Designing a small binder for a MobA-like NTP transferase domain

A tryptophan sits on a loop of the target, beside a proline and near a helix bearing glutamates. The target is a MobA-like NTP transferase domain-containing protein from Streptosporangiales, and the binder is a 63-residue miniprotein. Every structure and outcome here comes from computation, and no affinity has been measured.

Target sequence: MLTRVVAVLVTPGMAGAAPPGVDPAEFLTAMAEDTYEMIAGLELVRPVILSAGVPGLAEIAWPGTPVLPIGSPTGAFAALAALSEARADEAGPDEARADEARADEAGADEAGAETADEAVVVSGDAPDLPPLLIGKLFRELGRANLAVCPAEGGGAVAVAARLPVPGWAAPDLDEPDVVAAMRRRAPGPRMVATGPGWHRLRKPEDVTRLDPGLEGWDNTRALLM

Starting binder: RKTIYSKTLTAEEFADGSELIELLEEYKDNYVVIYENSSGNYEVYFTTSARKAKLLKKFLKKR

Here is the predicted structure of the unmutated complex.
């Protein structure tokens, strides 16, 4: 049985998507919460929140969800590879305080700890991302080392990888043509797959990309009136 | 800014029922999810969203 982790990556720059009249920190938290709730509801995956300098994310995490500070967004997969397997109900209250925590690589650097076989890192600024797209990325890992959900306008909404991530891959959700960059570094063909694309909310006008008929972005929707 | 309210009750508090009844009245327009954790205590969750309640049930089941 494969062990799978899906993490929401949250960075301070994502607050820039907030439209006029909306507090940027509240908007970022709402987008991250919508994205988190989608991954928390996925079957057979361990949800994680990765904080790259964003305080207060423990408040959106349901009990047992790791909230891990990381020093840089590009360290996301390394943090997930280091994560020790733990039962969510044995962890007690989810007391990780990202705003007080020193950057520390999941706290699971002991030898012999179980790690996930596959991981997906999802950008926290995609509050309406359908869960179906995550499932498609996992399917691609049956035949590729990495799979990408490209973002409209550049970068990725999500990157999936078999763990450990190969050193050549260097996945970066903010790389403008991340698929081409990884494929140029790949030692062989067909090691980096693409799934269907989606959108990230990066600028205030991007809120018009949200489809009122979709479910799954209720926290963000509440701030948009 | 929490969109789900939760409270953990000890097994004794849950069996007594008085605090649970007060919570159910306070949050009477909410969906409720009750989960017995590995310590034998009861985690009680309230949300006004049917979708969040369904996701939360899935999350707790796999935890």
């Amino acid at each position: 049985m494969l062990t799978r982790v899906v993490a929401v990556l949250v960075t301070p720059g994502m607050a820039g998507a907030a439209p006029p009249g909306v507090d940027p920190a509240e908007f970022l938290t709402a987008m991250a919460e919508d994205t988190y709730e989608m991954i928390a509801g996925l079957e057979l995956v361990r949800p994680v929140i990765l904080s790259a300098g964003v305080p207060g994310l423990a408040e959106i995490a349901w009990p047992g969800t790791p909230v891990l500070p990381i020093g840089s967004p590009t360290g996301a997969f390394a943090a997930l590879a280091a994560l020790s397997e733990a039962r969510a109900d044995e962890a007690g209250p989810d007391e990780a305080r990202a705003d007080e925590a020193r950057a520390d690589e999941a706290g699971a650097d002991e030898a012999g700890a179980e790690t996930a076989d596959e991981a997906v890192v999802v950008s926290g600024d995609a509050p309406d991302l359908p869960p179906l797209l995550i499932g498609k990325l996992f399917r691609e890992l049956g035949r590729a080392n990495l799979a990408v959900c490209p973002a409209e306008g550049g970068g990725a909404v999500a990157v999936a990888a078999r763990l450990p991530v190969p050193g050549w891959a260097a996945p970066d959700l903010d790389e403008p043509d991340v698929v081409a960059a990884m494929r140029r570094r790949a030692p062989g063909p067909r090691m980096v797959a693409t799934g269907p694309g989606w959108h990230r909310l990066r600028k205030p006008e991007d809120v018009t990309r949200l489809d009122p008929g979709l479910e799954g972005w209720d926290n963000t929707r509440a701030l948009l009136m | 800014r929490k969109t789900i309210y939760s409270k953990t009750l000890t097994a004794e508090e849950f069996a007594d029922g008085s605090e649970l009844i007060e919570l159910l009245e306070e949050y009477k327009d909410n969906y409720v999810v009750i989960y017995e954790n590995s310590s034998g205590n009861y985690e009680v969750y309230f949300t006004t969203s049917a979708r969040k309640a369904k996701l939360l049930k899935k999350f707790l089941k796999k935890r």

At the start, the binder's third helix lies against the target's Glu37, Ala40, Gly41, Trp62 and Pro63, while its N-terminal loop reaches Glu33. Each round makes one or two replacements in the binder and compares the result with the working design, the best so far.

Round 1. Problem: How does leucine 55 to asparagine change predicted affinity for the target? Solution: It probably lowers it. Leu55, on the binder's third helix, packs against the target's Glu37, Gly41 and Trp62. Asparagine loses Glu37, and binder Lys52 loses its hydrogen bond to target Asn219. A polar amide seems a poor substitute for leucine's hydrocarbon here, and it is dropped.

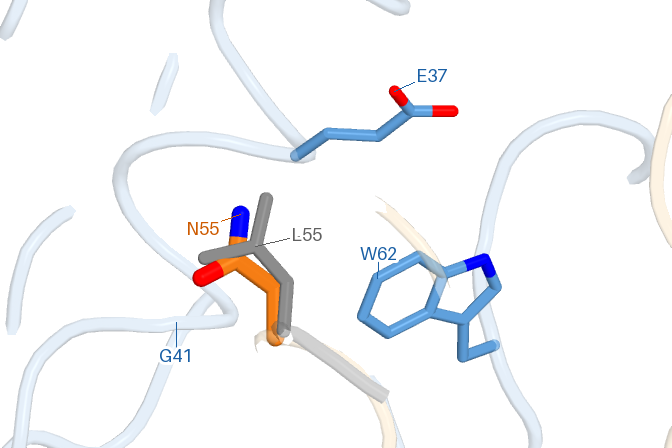
Leucine 55 to asparagine, with the old side chain gray, the new one orange, and target Glu37, Gly41 and Trp62 blue. Only one of the repeated predictions is pictured each time, with dashes for its possible hydrogen bonds; the text follows the consensus of the predictions, so the two can differ.

Round 2. Problem: Does threonine 3 to histidine leave binding intact? Solution: Yes, predicted binding is essentially untouched. Thr3, in the binder's N-terminal loop, hydrogen-bonds to target Glu33, which histidine only grazes. Binder Lys52 gains a salt bridge to that glutamate, perhaps offsetting the loss. The working design keeps threonine.

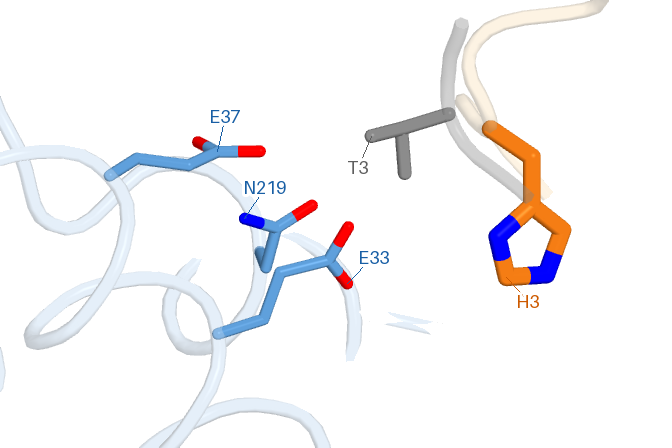
Threonine 3 to histidine, with target Glu33, Glu37 and Asn219.

Round 3. Problem: Is arginine 51 to phenylalanine favourable for binding? Solution: It is predicted to be neutral. Both side chains reach from the binder's third helix to pack against target Glu215 and Gly216, suggesting that a positive charge is not essential here. With nothing gained, arginine stays.

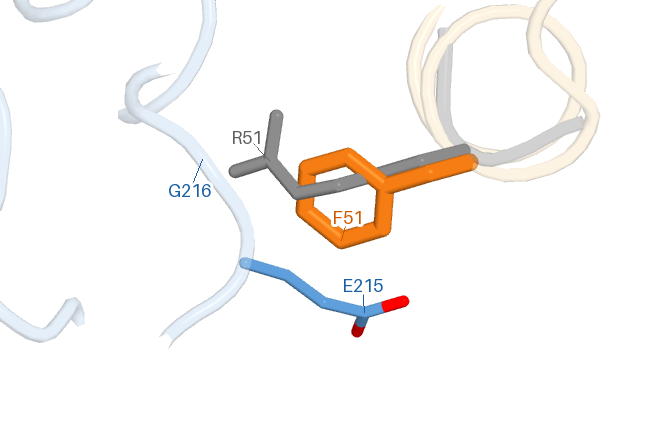
Arginine 51 to phenylalanine, with target Glu215 and Gly216.

Round 4. Problem: Where does a variant combining tyrosine 35 to phenylalanine with leucine 55 to methionine rank? Solution: Below the working design in predicted binding. Binder position 35, on the second strand, makes no lasting target contact either way. Methionine keeps target Glu37 and Trp62 but loses Gly41, and binder Arg51 leaves target Glu215 and Gly216. Despite new contacts with target Glu33, the fit may be poorer, though neither replacement can be blamed alone. Both are dropped.

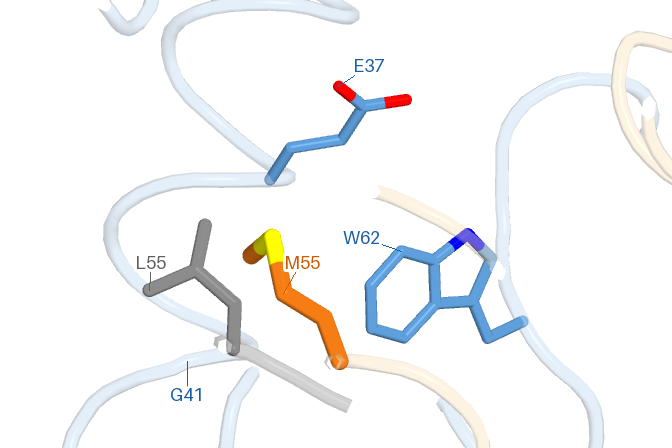
Leucine 55 to methionine, with target Glu37, Gly41 and Trp62.

Round 5. Problem: What is the expected effect of leucine 56 to valine? Solution: It is expected to diminish binding. Valine still reaches target Trp62 from the third helix, but the binder shifts. Its Ile4 loses Trp62, its Thr3 loses the bond to Glu33, and its Arg51 loses Glu215, although its Lys52 and Lys62 gain polar contacts. The shorter side chain may seat the helix differently, so leucine stays.

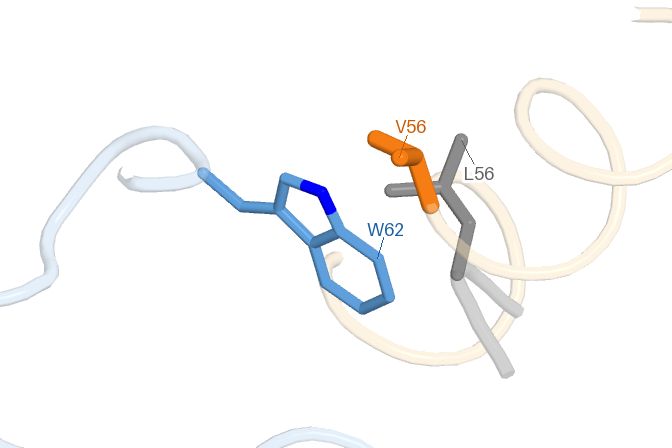
Leucine 56 to valine, with target Trp62.

Round 6. Problem: If the goal is tighter predicted binding, is arginine 51 to glutamate with leucine 56 to glutamine worth synthesizing? Solution: No, it is predicted to bind far worse. No reliable bound arrangement emerges. Glutamate would bring a negative charge near target Glu215, and glutamine would put a polar group against target Trp62. Either could be responsible, and neither is kept.

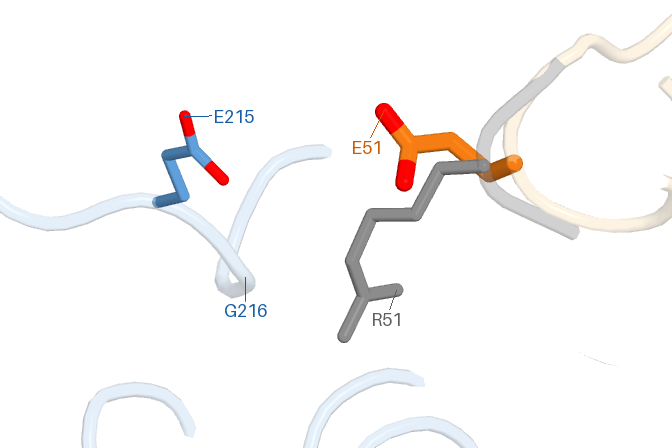
Arginine 51 to glutamate, with target Glu215 and Gly216.

Round 7. Problem: How do lysine 62 to methionine and arginine 63 to glutamate together change computed affinity? Solution: They probably lower it. Binder Lys62, ending the third helix, hydrogen-bonds to the backbone of target Ala40, Leu42 and Val45, while the terminal Arg63 bonds to the backbone of target Pro63. Methionine merely packs against target Glu43, and the new glutamate hardly meets Pro63. Binder Lys58 gains a salt bridge to target Glu43 and a bond to Gly41, but these apparently cannot make up the loss. The pair is dropped.

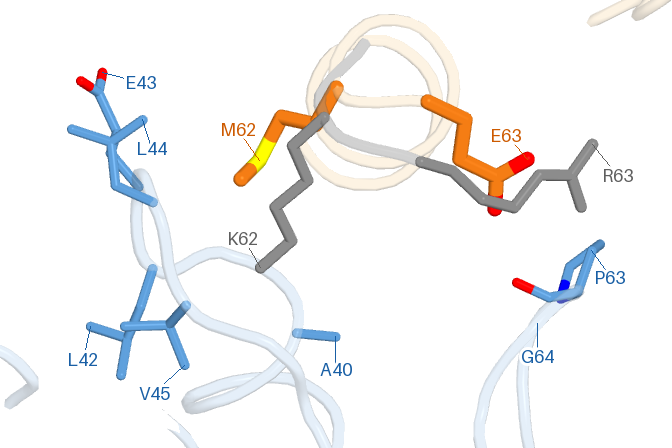
Lysine 62 to methionine and arginine 63 to glutamate, with target Ala40, Leu42, Glu43, Val45 and Pro63.

Round 8. Problem: Does arginine 51 to glutamate with phenylalanine 59 to arginine leave binding intact? Solution: No, it is predicted to impair binding severely. Phe59, on the binder's third helix, normally nestles among target Ala40, Pro47, Trp62 and Pro63, but this variant cannot be placed with confidence. A charge in that nonpolar pocket is a plausible cause, as is repulsion between the new glutamate and target Glu215. Both replacements are discarded.

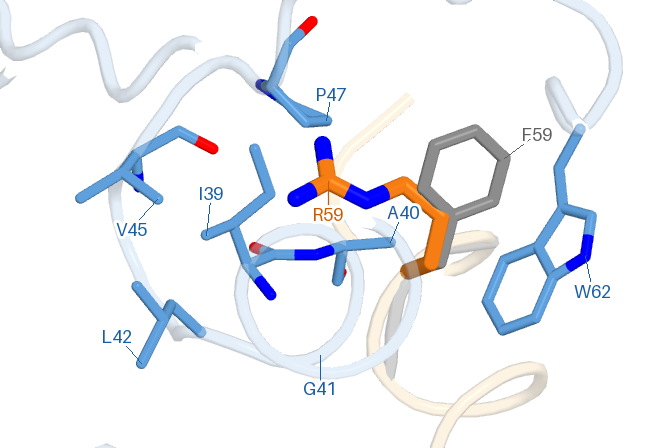
Phenylalanine 59 to arginine, laid onto the earlier design's pose, with target Ala40, Pro47 and Trp62.

Round 9. Problem: Is phenylalanine 59 to valine a favourable change? Solution: No, the prediction is strongly unfavourable. This replacement alone leaves the binder without a dependable position on the target. Valine is nonpolar but small, so the pocket beside target Trp62 seems to need more than hydrophobicity, probably the reach and flat face of a ring. Phenylalanine stays.

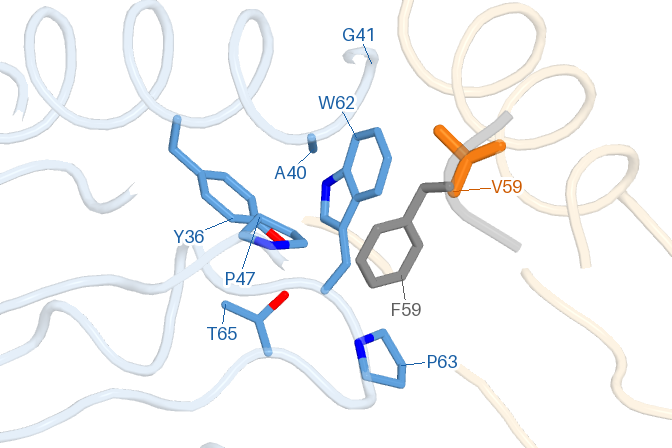
Phenylalanine 59 to valine, with target Ala40, Pro47, Trp62 and Pro63.

Round 10. Problem: How should arginine 51 to methionine be ranked? Solution: Below the working design in modelled binding. Methionine only brushes target Glu215 and Asp218, and the packing against Gly216 is gone, although binder Thr3 and Lys52 gain contacts with target Glu33. Since phenylalanine is tolerated here, lost packing is a likelier explanation than lost charge. Arginine is retained.

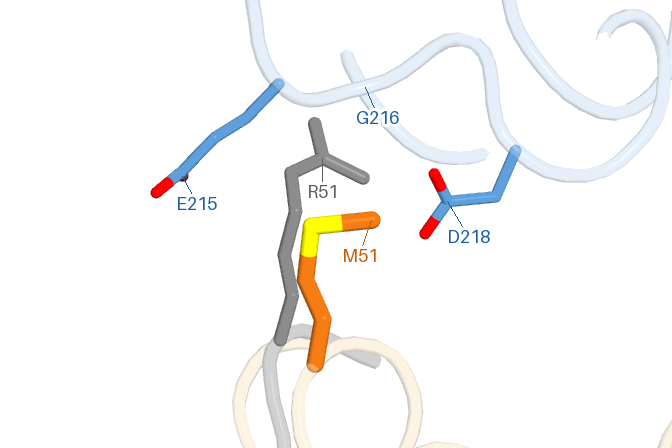
Arginine 51 to methionine, with target Glu215, Gly216 and Asp218.

Round 11. Problem: What should we expect from tyrosine 31 to isoleucine? Solution: It is expected to enhance binding. Neither residue, on the binder's second strand, holds a steady contact with the target, and the only interface change is that binder Leu55 stops packing against target Trp62. The contacts do not explain the gain. Ile31 enters the working design.

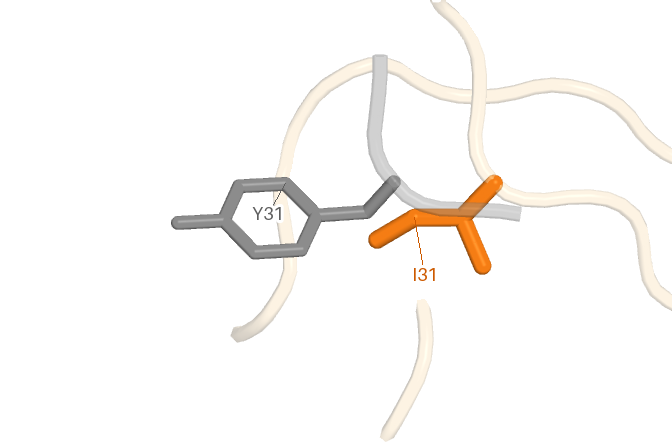
Tyrosine 31 to isoleucine, with no target residue near enough to draw.

Round 12. Problem: Is arginine 63 to tyrosine worth making for tighter predicted binding? Solution: No, it is expected to bind much worse. The binder's last residue hydrogen-bonds to the backbone of target Pro63, and with tyrosine there no convincing complex is found. A long, flexible, positive side chain may suit this backbone better than a stiff ring does. Arginine remains.

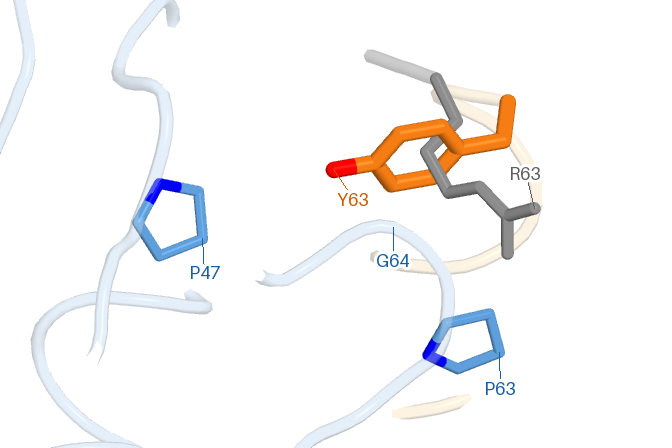
Arginine 63 to tyrosine, with target Pro47, Pro63 and Gly64.

Round 13. Problem: How does phenylalanine 59 to tyrosine change modelled affinity? Solution: It probably raises it. The ring still packs against target Ala40, Pro47 and Trp62. In place of packing against Pro63, the residue now hydrogen-bonds to the backbone of target Pro63 and Thr65, and to the Thr65 side chain. The added hydroxyl appears to find polar partners at the pocket's edge while the ring keeps it filled. Tyr59 is carried forward.

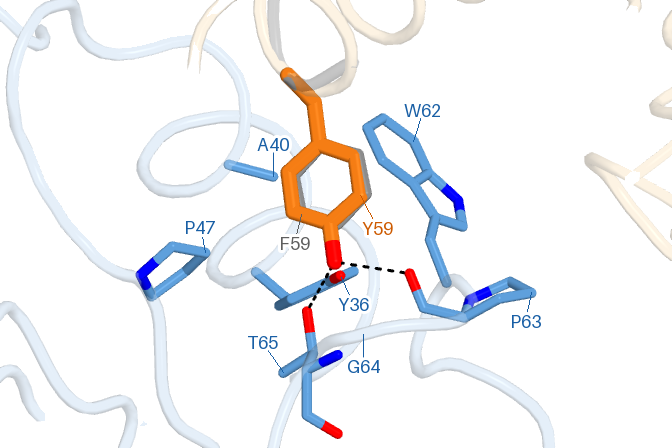
Phenylalanine 59 to tyrosine, with target Ala40, Pro47, Trp62, Pro63 and Thr65.

Round 14. Problem: Does threonine 3 to serine with serine 6 to tryptophan leave binding intact? Solution: Yes, and it is predicted to improve it. Binder Thr3 by now scarcely reaches target Glu33, whereas serine hydrogen-bonds to both Glu33 and Glu37. On the binder's first strand, Ser6 touches only target Pro63, but tryptophan spreads along Glu59, Ile60, Ala61, Trp62 and Pro63. Binder Lys2 and Glu43 also gain packing, while binder Arg1 loses its salt bridge to target Glu33. The new bonds and the broader surface may both help, and the two replacements are kept together.

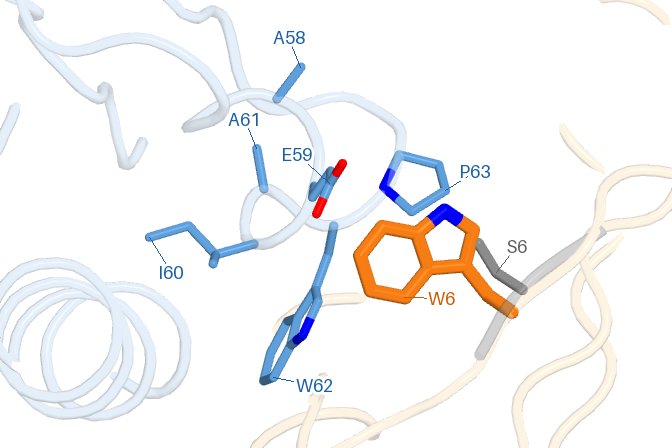
Serine 6 to tryptophan, with the target stretch from Ala58 to Pro63.

Round 15. Problem: Is isoleucine 4 to valine with serine 39 to lysine favourable? Solution: The pair is predicted to be neither favourable nor harmful. Valine preserves the packing of the binder's N-terminal loop against target Trp62. Lysine, in another binder loop, just skims target Glu100, where serine has no steady contact. Little changes at the interface, and neither is adopted.

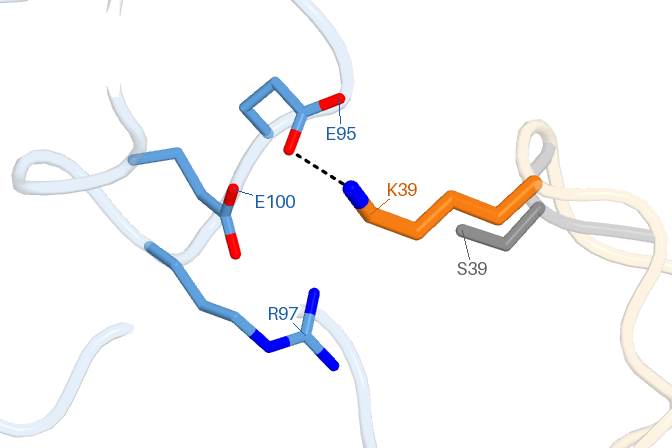
Serine 39 to lysine, with target Glu95, Arg97 and Glu100.

Round 16. Problem: Where does serine 3 to leucine with isoleucine 4 to asparagine rank? Solution: Below the working design in predicted binding. Leucine gives up serine's bonds to target Glu33 and Glu37 and packs against target Asn219. Asparagine takes over those bonds but abandons target Trp62, and binder Arg51 loses a salt bridge to target Asp218. The loop seems better served by a polar residue at position 3 and a nonpolar one at 4, so the pair is dropped.

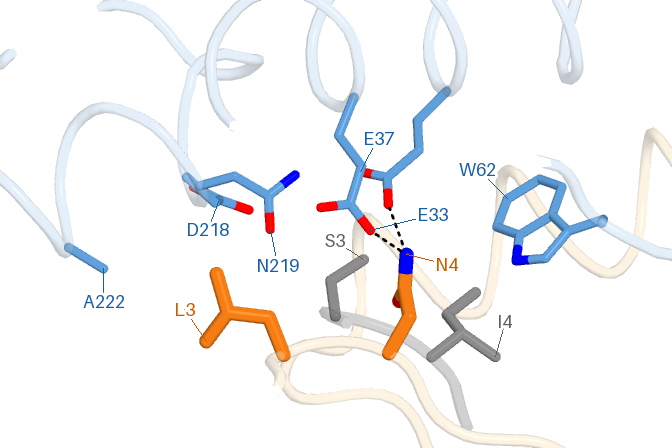
Serine 3 to leucine and isoleucine 4 to asparagine, with target Glu33, Glu37, Trp62 and Asn219.

Round 17. Problem: What is the expected effect of lysine 2 to glutamate with tyrosine 59 to leucine? Solution: It is expected to diminish binding greatly. Binder Lys2 packs against target Glu59, whereas glutamate ends up near the like-charged target Asp218. Leucine keeps target Pro47 and Trp62 but loses Ala40 and the hydrogen bonds to Pro63 and Thr65. Repulsion and an underfilled pocket may both contribute, and neither replacement is kept.

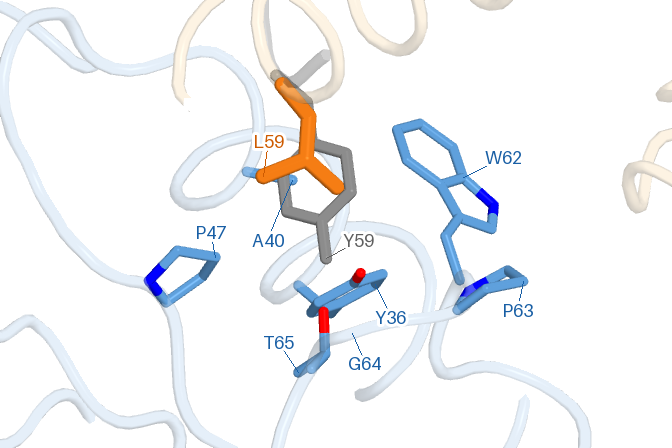
Tyrosine 59 to leucine, with target Ala40, Pro47, Trp62, Pro63 and Thr65.

The best design is the one from round 14, carrying threonine 3 to serine, serine 6 to tryptophan, tyrosine 31 to isoleucine and phenylalanine 59 to tyrosine. It is predicted to bind far better than the start, with a confidently modelled interface.

Final binder: RKSIYWKTLTAEEFADGSELIELLEEYKDNIVVIYENSSGNYEVYFTTSARKAKLLKKYLKKR

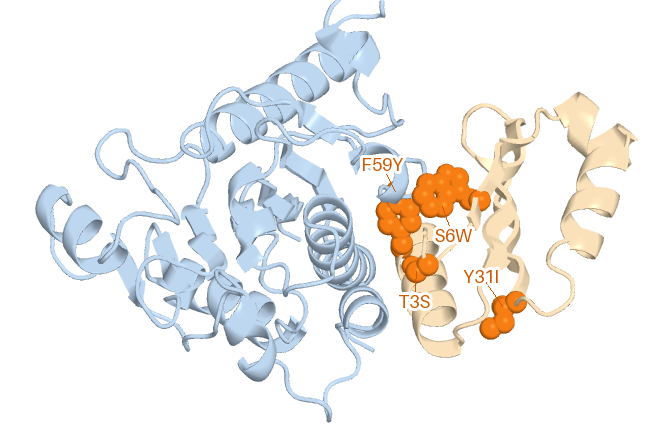
The final complex, with the target pale blue, the binder pale orange, and side chains that differ from the start as orange spheres.

What does this target want from a binder? The predictions favor an aromatic ring at binder position 59, best of all tyrosine, which fills the pocket beside target Trp62 and bonds to Pro63 and Thr65. Around it they favor leucines at binder positions 55 and 56, a branched nonpolar residue at 4, and Trp6 along the target loop, paired with Ser3 facing the target's Glu33 and Glu37. Binder Ile31 is also predicted to help, for reasons the contacts leave open.

At the edges, the predictions favor keeping binder Lys62 and Arg63 to bond with the target's backbone, and arginine or phenylalanine at 51 to pack against target Glu215. Binder Lys52, never varied, holds a salt bridge to target Glu37. The things to avoid are a small side chain at 59, shorter or polar ones at 55 and 56, methionine at 51 and tyrosine at 63. New glutamates facing this acidic site also look risky, though each is tested only alongside another replacement.